The target is Complex 1 LYR protein domain-containing protein from Yarrowia.

Target sequence: MFFARHASTLKSNKSLEHFVQAAAARQLWRDICKAAYTTPPTTRNELITYARTEFDRRKNESDILKIRYYISTGTKEFQTIAKNMGISL

Starting antibody Fv, with heavy (HC) and light (LC) chains each numbered sequentially: VH: EVQLVESGGGLVQPGGSLRLSCAASGYTLSSSIINWVRQAPGKGLEWVGWIDTYDGKPTYAADFKRRFTFSLDTSKSTAYLQMNSLRAEDTAVYYCAKLLIILKSDADKNDVWGQGTLVTVSS VL: DIQMTQSPSSLSASVGDRVTITCSASQDVSIFLNWYQQKPGKAPKVLIYFAEDLGSGVPSRFSGSGSGTDFTLTISSLQPEDFATYYCQQLLSTPLTFGQGTKVEIK

Structure prediction before any mutation:
Amino acid sequence: MFFARHASTLKSNKSLEHFVQAAAARQLWRDICKAAYTTPPTTRNELITYARTEFDRRKNESDILKIRYYISTGTKEFQTIAKNMGISL
Amino acid sequence: EVQLVESGGGLVQPGGSLRLSCAASGYTLSSSIINWVRQAPGKGLEWVGWIDTYDGKPTYAADFKRRFTFSLDTSKSTAYLQMNSLRAEDTAVYYCAKLLIILKSDADKNDVWGQGTLVTVSS
Amino acid sequence: DIQMTQSPSSLSASVGDRVTITCSASQDVSIFLNWYQQKPGKAPKVLIYFAEDLGSGVPSRFSGSGSGTDFTLTISSLQPEDFATYYCQQLLSTPLTFGQGTKVEIK
Repeated sequence: MFFARHASTLKSNKSLEHFVQAAAARQLWRDICKAAYTTPPTTRNELITYARTEFDRRKNESDILKIRYYISTGTKEFQTIAKNMGISL
Repeated sequence: EVQLVESGGGLVQPGGSLRLSCAASGYTLSSSIINWVRQAPGKGLEWVGWIDTYDGKPTYAADFKRRFTFSLDTSKSTAYLQMNSLRAEDTAVYYCAKLLIILKSDADKNDVWGQGTLVTVSS
Repeated sequence: DIQMTQSPSSLSASVGDRVTITCSASQDVSIFLNWYQQKPGKAPKVLIYFAEDLGSGVPSRFSGSGSGTDFTLTISSLQPEDFATYYCQQLLSTPLTFGQGTKVEIK
């Protein structure tokens, strides 16, 4: 899942790969938060709010191929936003 | 090595004023946030506020907004806490601290706290 | 203001014990939570920043977890030097509120 809260949804009968992907989503969320924290407070809140909204839209996804796709595309989007804002990754 | 050193604490009567200093060494104050945190004897930590050293803008916790003023002297790498209208409940050890460790580079990976300076408000 | 509530307020433990301290935020603070250790007469020192990253020089027996409102500090095998008071602090929005502290005592 894309959400830190959704790490707990893995207690249903999900596969090992769902567990691995939930960890990747949690790490992506952490990376976004750390990058946002380097920006001024106003920008920081906007970035965190945007990211939270994107993770929330996908929080109930259980299809492993879609989850993998969302994490991959979310990572690329984050890298692009960070470059455009001059944030070092 | 970055260091912060508080000074200016002491005994003061209720209603009095005192100015605390927070001297920085080992870096310039140009791109950090200096926090003020206090701790009453036997009690927990309380955030007083911060000053953004980039633009000198202070932010205060509500209880201190009217009586405490933060300022900077960048030429001396020093932040100040001016305390006015002191009350007995202001008795505490006052710390200055660099609590935020994220910059665009990884240069600042630890918090930095001063040793604290004791302010006693007593008649 | 975001209230930070630590549990327990104090605990007694023996050297070698696993110790768990919790911190609850009244609002979602994302990952922006630090844990501090404070020994008597000393300034606090960061142990964990951003919920789970170890501060520099902090022994690996310390770990943090959580995101959102519920956070945990764990000491996997308590050592004599770990008897101290521990604080959480949220760093998302001002005022940057601390928890009330947890005193860890030898017994």

All structures and binding effects here are computed predictions, not measurements.

## Round 1: LC F32S

The starting design, our first reference, has no reliable pose, so the contacts of LC Phe32 in CDR-L1 are unknown. Does LC F32S weaken or strengthen its grip?

Result: It weakens the predicted grip. Serine may be too small to replace the aromatic ring.

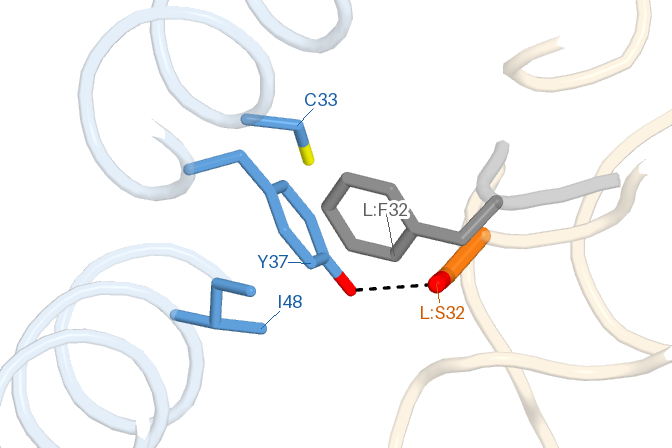
LC F32S near target Cys33, Tyr37 and Ile48, with the old side chain gray, the new one orange and target residues blue. Only one of the repeated predictions is pictured each time, with dashes for its possible hydrogen bonds; the description keeps to bonds found in a majority of the models.

## Round 2: LC D53E

LC Asp53, in CDR-L2, likewise has no known partners. Tighter or looser binding after LC D53E?

Result: Looser, as modelled. The charge is unchanged, so length may matter, but there is no trustworthy pose to check.

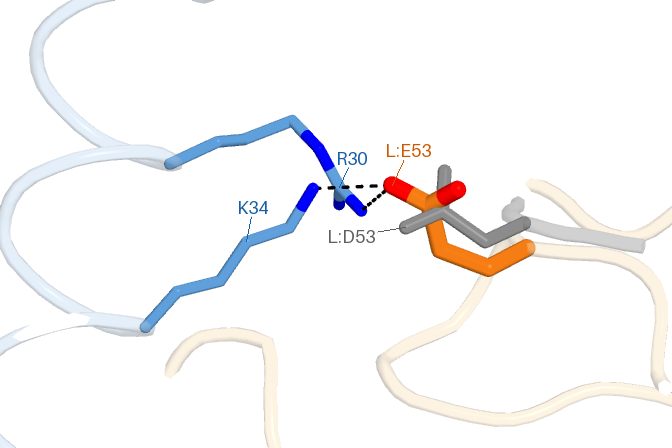
LC D53E near target Arg30 and Lys34.

## Round 3: LC F32V

Is binding lost with LC F32V, which trades the CDR-L1 ring for a small, branched side chain?

Result: Yes, predicted binding declines. The pose remains uncertain, but hydrophobicity alone seems insufficient here.

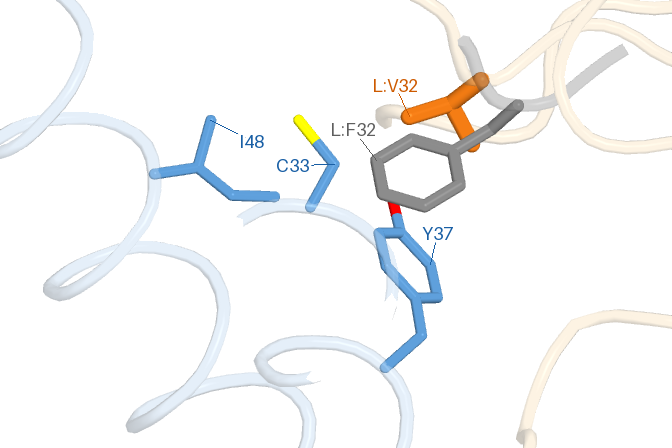
LC F32V near target Cys33, Tyr37 and Ile48.

## Round 4: LC S30A

LC S30A removes a CDR-L1 hydroxyl whose contacts are unknown. Does this variant bind more tightly than the reference?

Result: Yes, far more tightly in the prediction, and it becomes the reference. A credible pose emerges, with LC Ala30 grazing target Trp29, Cys33 and Arg52. A methyl group probably suits this largely nonpolar patch better than a hydroxyl does.

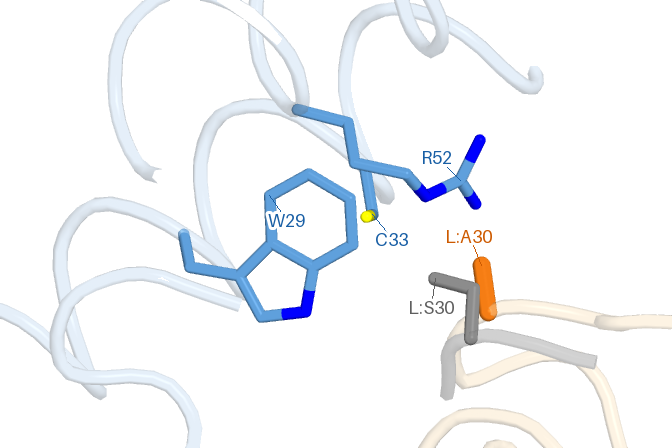
LC S30A near target Trp29, Cys33 and Arg52.

## Round 5: LC D28F

LC Asp28, in CDR-L1, forms a salt bridge with target Arg52. Does LC D28F weaken or strengthen the grip?

Result: It strengthens the modelled grip and is kept. LC Phe28 rests against target Trp29 and Arg52. Rings pack well with both tryptophan and arginine's flat end, which apparently outweighs the lost salt bridge.

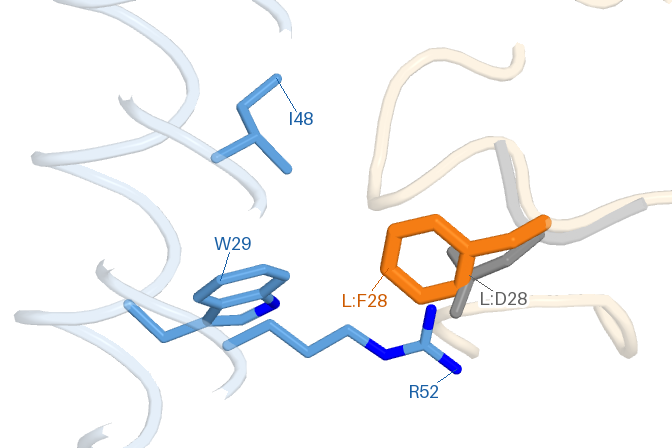
LC D28F near target Trp29, Ile48 and Arg52.

## Round 6: HC S31N

HC Ser31, in CDR-H1, has no lasting contact with the target. Tighter or looser after HC S31N?

Result: Neither, really, in the prediction. Asparagine finds no consistent partner either, and the reference stands.

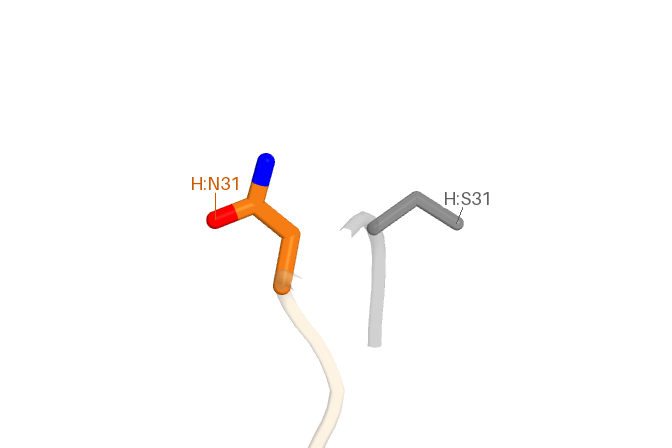
HC S31N, with no target residue close enough to draw.

## Round 7: HC I102V

HC Ile102, in CDR-H3, brushes target Tyr37 and Thr38. Is binding lost with HC I102V?

Result: No, predicted binding is preserved. Valine grazes only target Thr38, suggesting that the missing carbon contributes little. The reference keeps isoleucine.

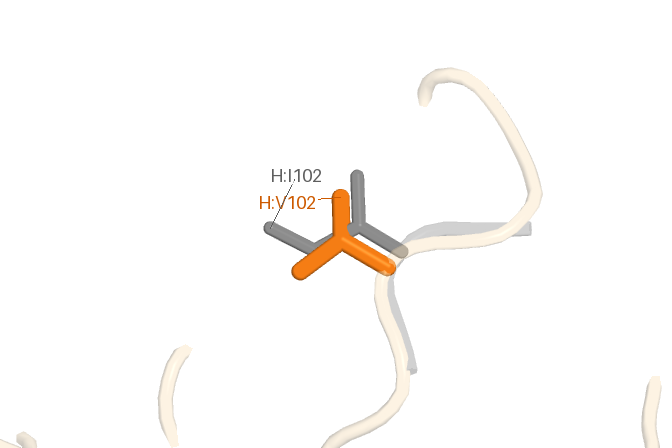
HC I102V, with no target residue near enough to show.

## Round 8: HC Y54D and LC F32Y

HC Tyr54, in CDR-H2, lacks a regular target partner, while LC Phe32 lies against target Cys33, Tyr37 and Ile48. Does the variant with HC Y54D and LC F32Y bind more tightly than the reference?

Result: Yes, it is predicted to, and both mutations carry forward. LC Tyr32 retains the packing and adds a hydrogen bond to the backbone of target Cys33, while HC Asp54 stays unengaged. The new bond is a plausible cause, but neither mutation is tested alone.

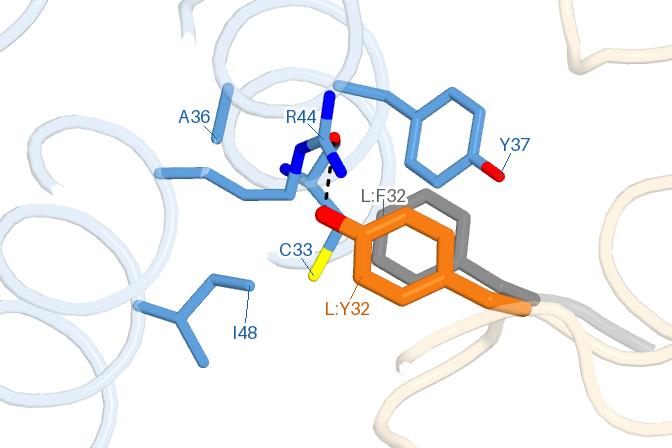
LC F32Y near target Cys33, Tyr37 and Ile48.

## Round 9: LC Y32L

LC Tyr32 now supplies both packing and a hydrogen bond. Does LC Y32L weaken or strengthen the grip?

Result: It greatly weakens the computed grip. Leucine meets target Tyr37, Arg44 and Ile48 but loses Cys33, and the hydrogen bond from LC Leu91's backbone to target Tyr37 disappears. The ring may also help position its neighbors.

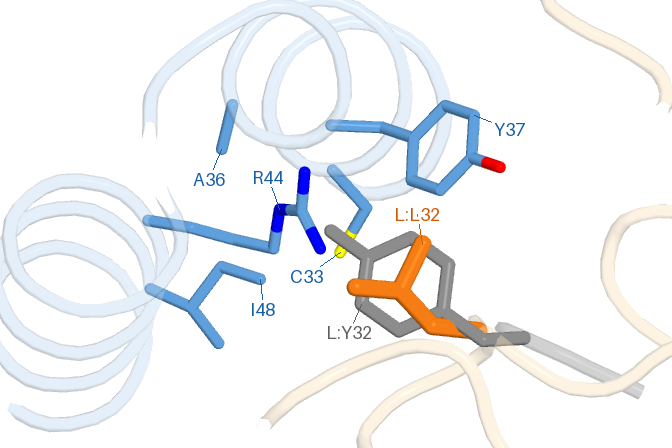
LC Y32L near target Cys33, Tyr37, Arg44 and Ile48.

## Round 10: LC A30G and LC E52R

LC Ala30 skims target Trp29 and Cys33, while LC Glu52, in CDR-L2, packs against target Arg30 and forms a salt bridge with it. Tighter or looser after LC A30G plus LC E52R?

Result: Much looser, as modelled. The pose changes, and neither new residue holds a target contact. Repulsion from target Arg30 is plausible, though glycine's flexibility could also contribute.

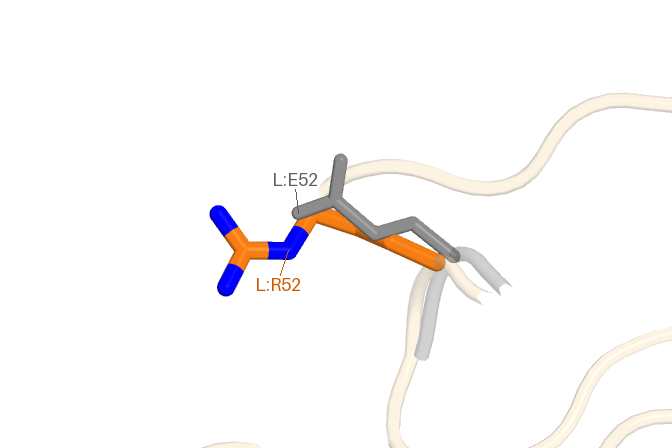
LC E52R, with the old binder overlaid on the new pose and no target residue close enough to draw.

## Round 11: LC D53I

LC Asp53 forms salt bridges with target Arg30 and Lys34. Is binding lost with LC D53I?

Result: Yes, predicted binding falls sharply. In a shifted pose, LC Ile53 meets target Tyr37 and LC Leu92 meets target Arg44. However, HC Ile101 leaves target Tyr37, and target Arg30 loses its packing with LC Ile31 and its hydrogen bond to LC Phe50's backbone. Since glutamate also fares worse in round 2, both charge and short reach probably matter.

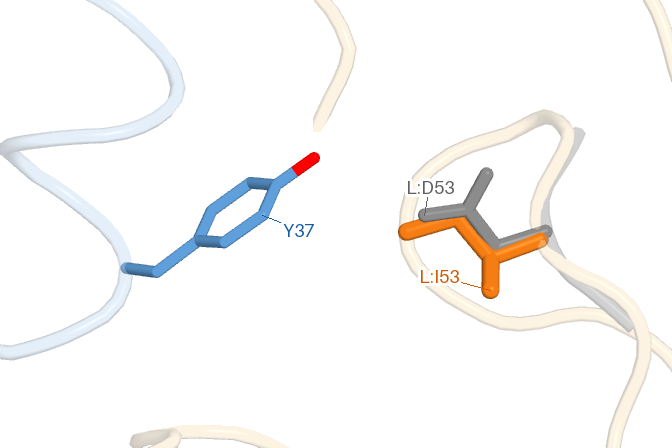
LC D53I near target Tyr37, with the old binder overlaid on the new pose.

## Round 12: LC I31F and LC L92I

LC Ile31, in CDR-L1, sits against target Arg30 and Cys33, while LC Leu92, in CDR-L3, brushes target Arg44 and Ile48. Does combining LC I31F and LC L92I give tighter binding than the reference?

Result: No, computed binding is far weaker. LC Phe31 adds target Arg26 and Trp29 as partners, LC Phe50 gains packing with target Arg30 and Cys33, and LC Ile92 grazes target Arg44 and Asn45. Yet framework residue LC Ser67 loses its hydrogen bond to target Trp29. The ring may crowd the site, though either mutation could be responsible.

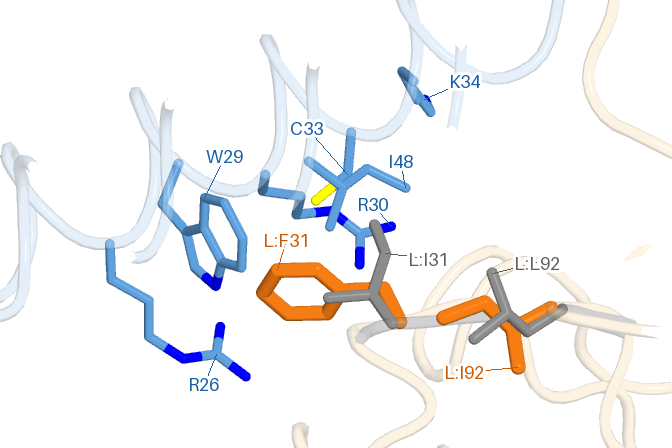
LC I31F and LC L92I near target Arg26, Trp29, Arg30, Cys33 and Ile48.

## Round 13: LC Y32M

The reference still has LC Tyr32 hydrogen-bonded to target Cys33 and touching Tyr37 and Ile48. Does LC Y32M weaken or strengthen the grip?

Result: It weakens the predicted grip. Methionine reaches target Cys33 and Tyr37 but loses Ile48 and the hydrogen bond. A flexible chain seems only a partial substitute for the ring.

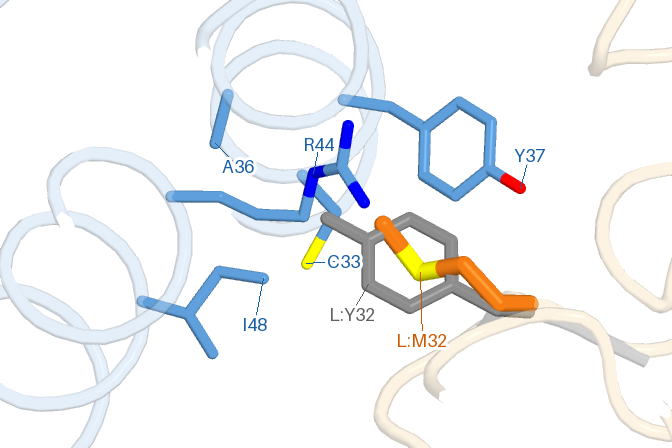
LC Y32M near target Cys33, Tyr37 and Ile48.

## Round 14: LC I31V

LC I31V trims one carbon from the side chain resting on target Arg30 and Cys33. Tighter or looser?

Result: Far looser, in the prediction. Valine retains only target Cys33, suggesting that isoleucine's reach to Arg30 matters.

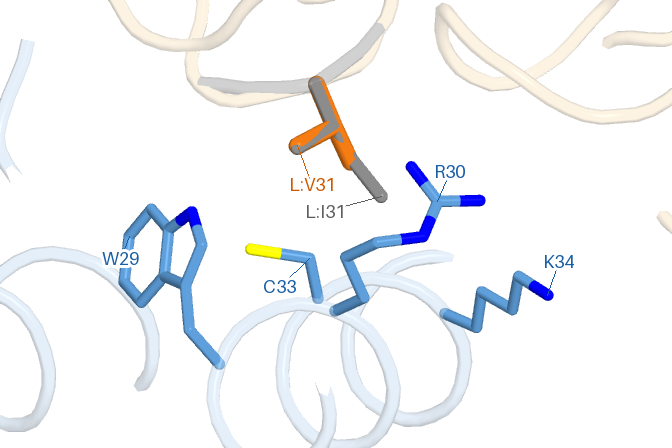
LC I31V near target Trp29, Arg30, Cys33 and Lys34.

## Round 15: LC F28W

LC Phe28 lies against target Trp29 and Arg52. Is binding lost with LC F28W?

Result: No, modelled binding is preserved. Tryptophan keeps both partners and adds target Ile48 without clear benefit. Either ring seems sufficient, and phenylalanine stays.

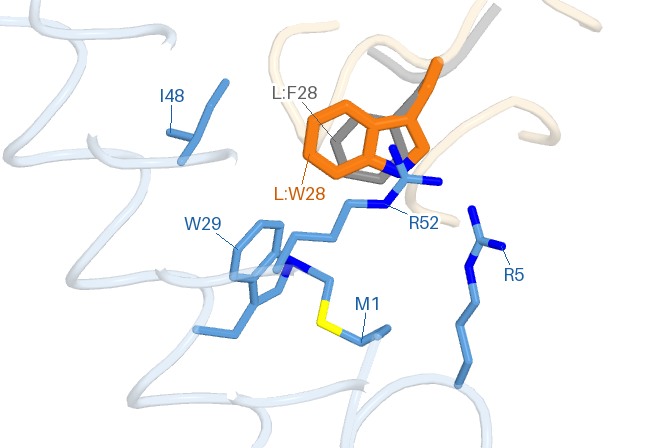
LC F28W near target Trp29, Ile48 and Arg52.

## Round 16: LC Y32R and LC E52K

LC Tyr32 engages target Cys33, Tyr37 and Ile48, and LC Glu52 pairs with target Arg30. Does the variant with LC Y32R and LC E52K bind more tightly than the reference?

Result: No, predicted binding is far weaker, and no dependable pose remains. Losing the ring and adding positive charge to face a basic surface could both hurt, but their effects cannot be separated.

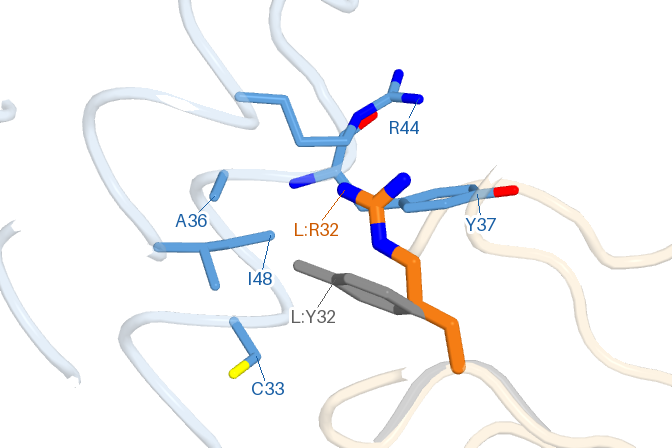
LC Y32R near target Cys33, Tyr37, Arg44 and Ile48, with the variant overlaid on the earlier design's pose.

## What this target wants

The best design comes from round 8 and carries LC D28F, LC S30A, LC F32Y and HC Y54D. It has a confidently modelled interface and is predicted to bind far better than the start.

Final sequence: VH: EVQLVESGGGLVQPGGSLRLSCAASGYTLSSSIINWVRQAPGKGLEWVGWIDTDDGKPTYAADFKRRFTFSLDTSKSTAYLQMNSLRAEDTAVYYCAKLLIILKSDADKNDVWGQGTLVTVSS VL: DIQMTQSPSSLSASVGDRVTITCSASQFVAIYLNWYQQKPGKAPKVLIYFAEDLGSGVPSRFSGSGSGTDFTLTISSLQPEDFATYYCQQLLSTPLTFGQGTKVEIK

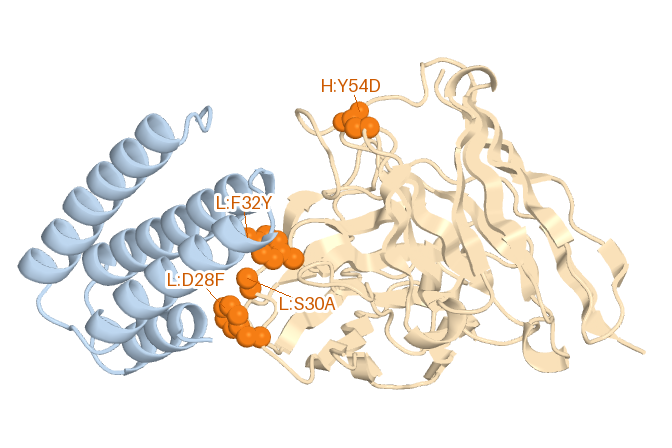
The final complex, with the target pale blue, the binder pale orange and side chains that differ from the start as orange spheres.

The predictions favor an interface carried mainly by the light chain against the target's helices. In CDR-L1, they prefer phenylalanine or tryptophan at LC 28 against target Trp29 and Arg52, alanine at LC 30, and isoleucine at LC 31 spanning target Arg30 and Cys33. LC 32 calls for an aromatic ring against target Cys33, Tyr37 and Ile48, with tyrosine also offering a hydrogen bond.

In CDR-L2, the predictions favor acids: LC Glu52 facing target Arg30, and LC Asp53 facing target Arg30 and Lys34. Support comes from HC Ile101 against target Tyr37, and from hydrogen bonds made by LC Ser67 and the backbones of LC Phe50 and LC Leu91.

They argue against nonaromatic residues at LC 32, shortening LC Ile31, and lengthening or neutralizing LC Asp53. Positive charge at LC 52 and extra bulk at LC 31 also look risky, though that evidence comes only from paired mutations.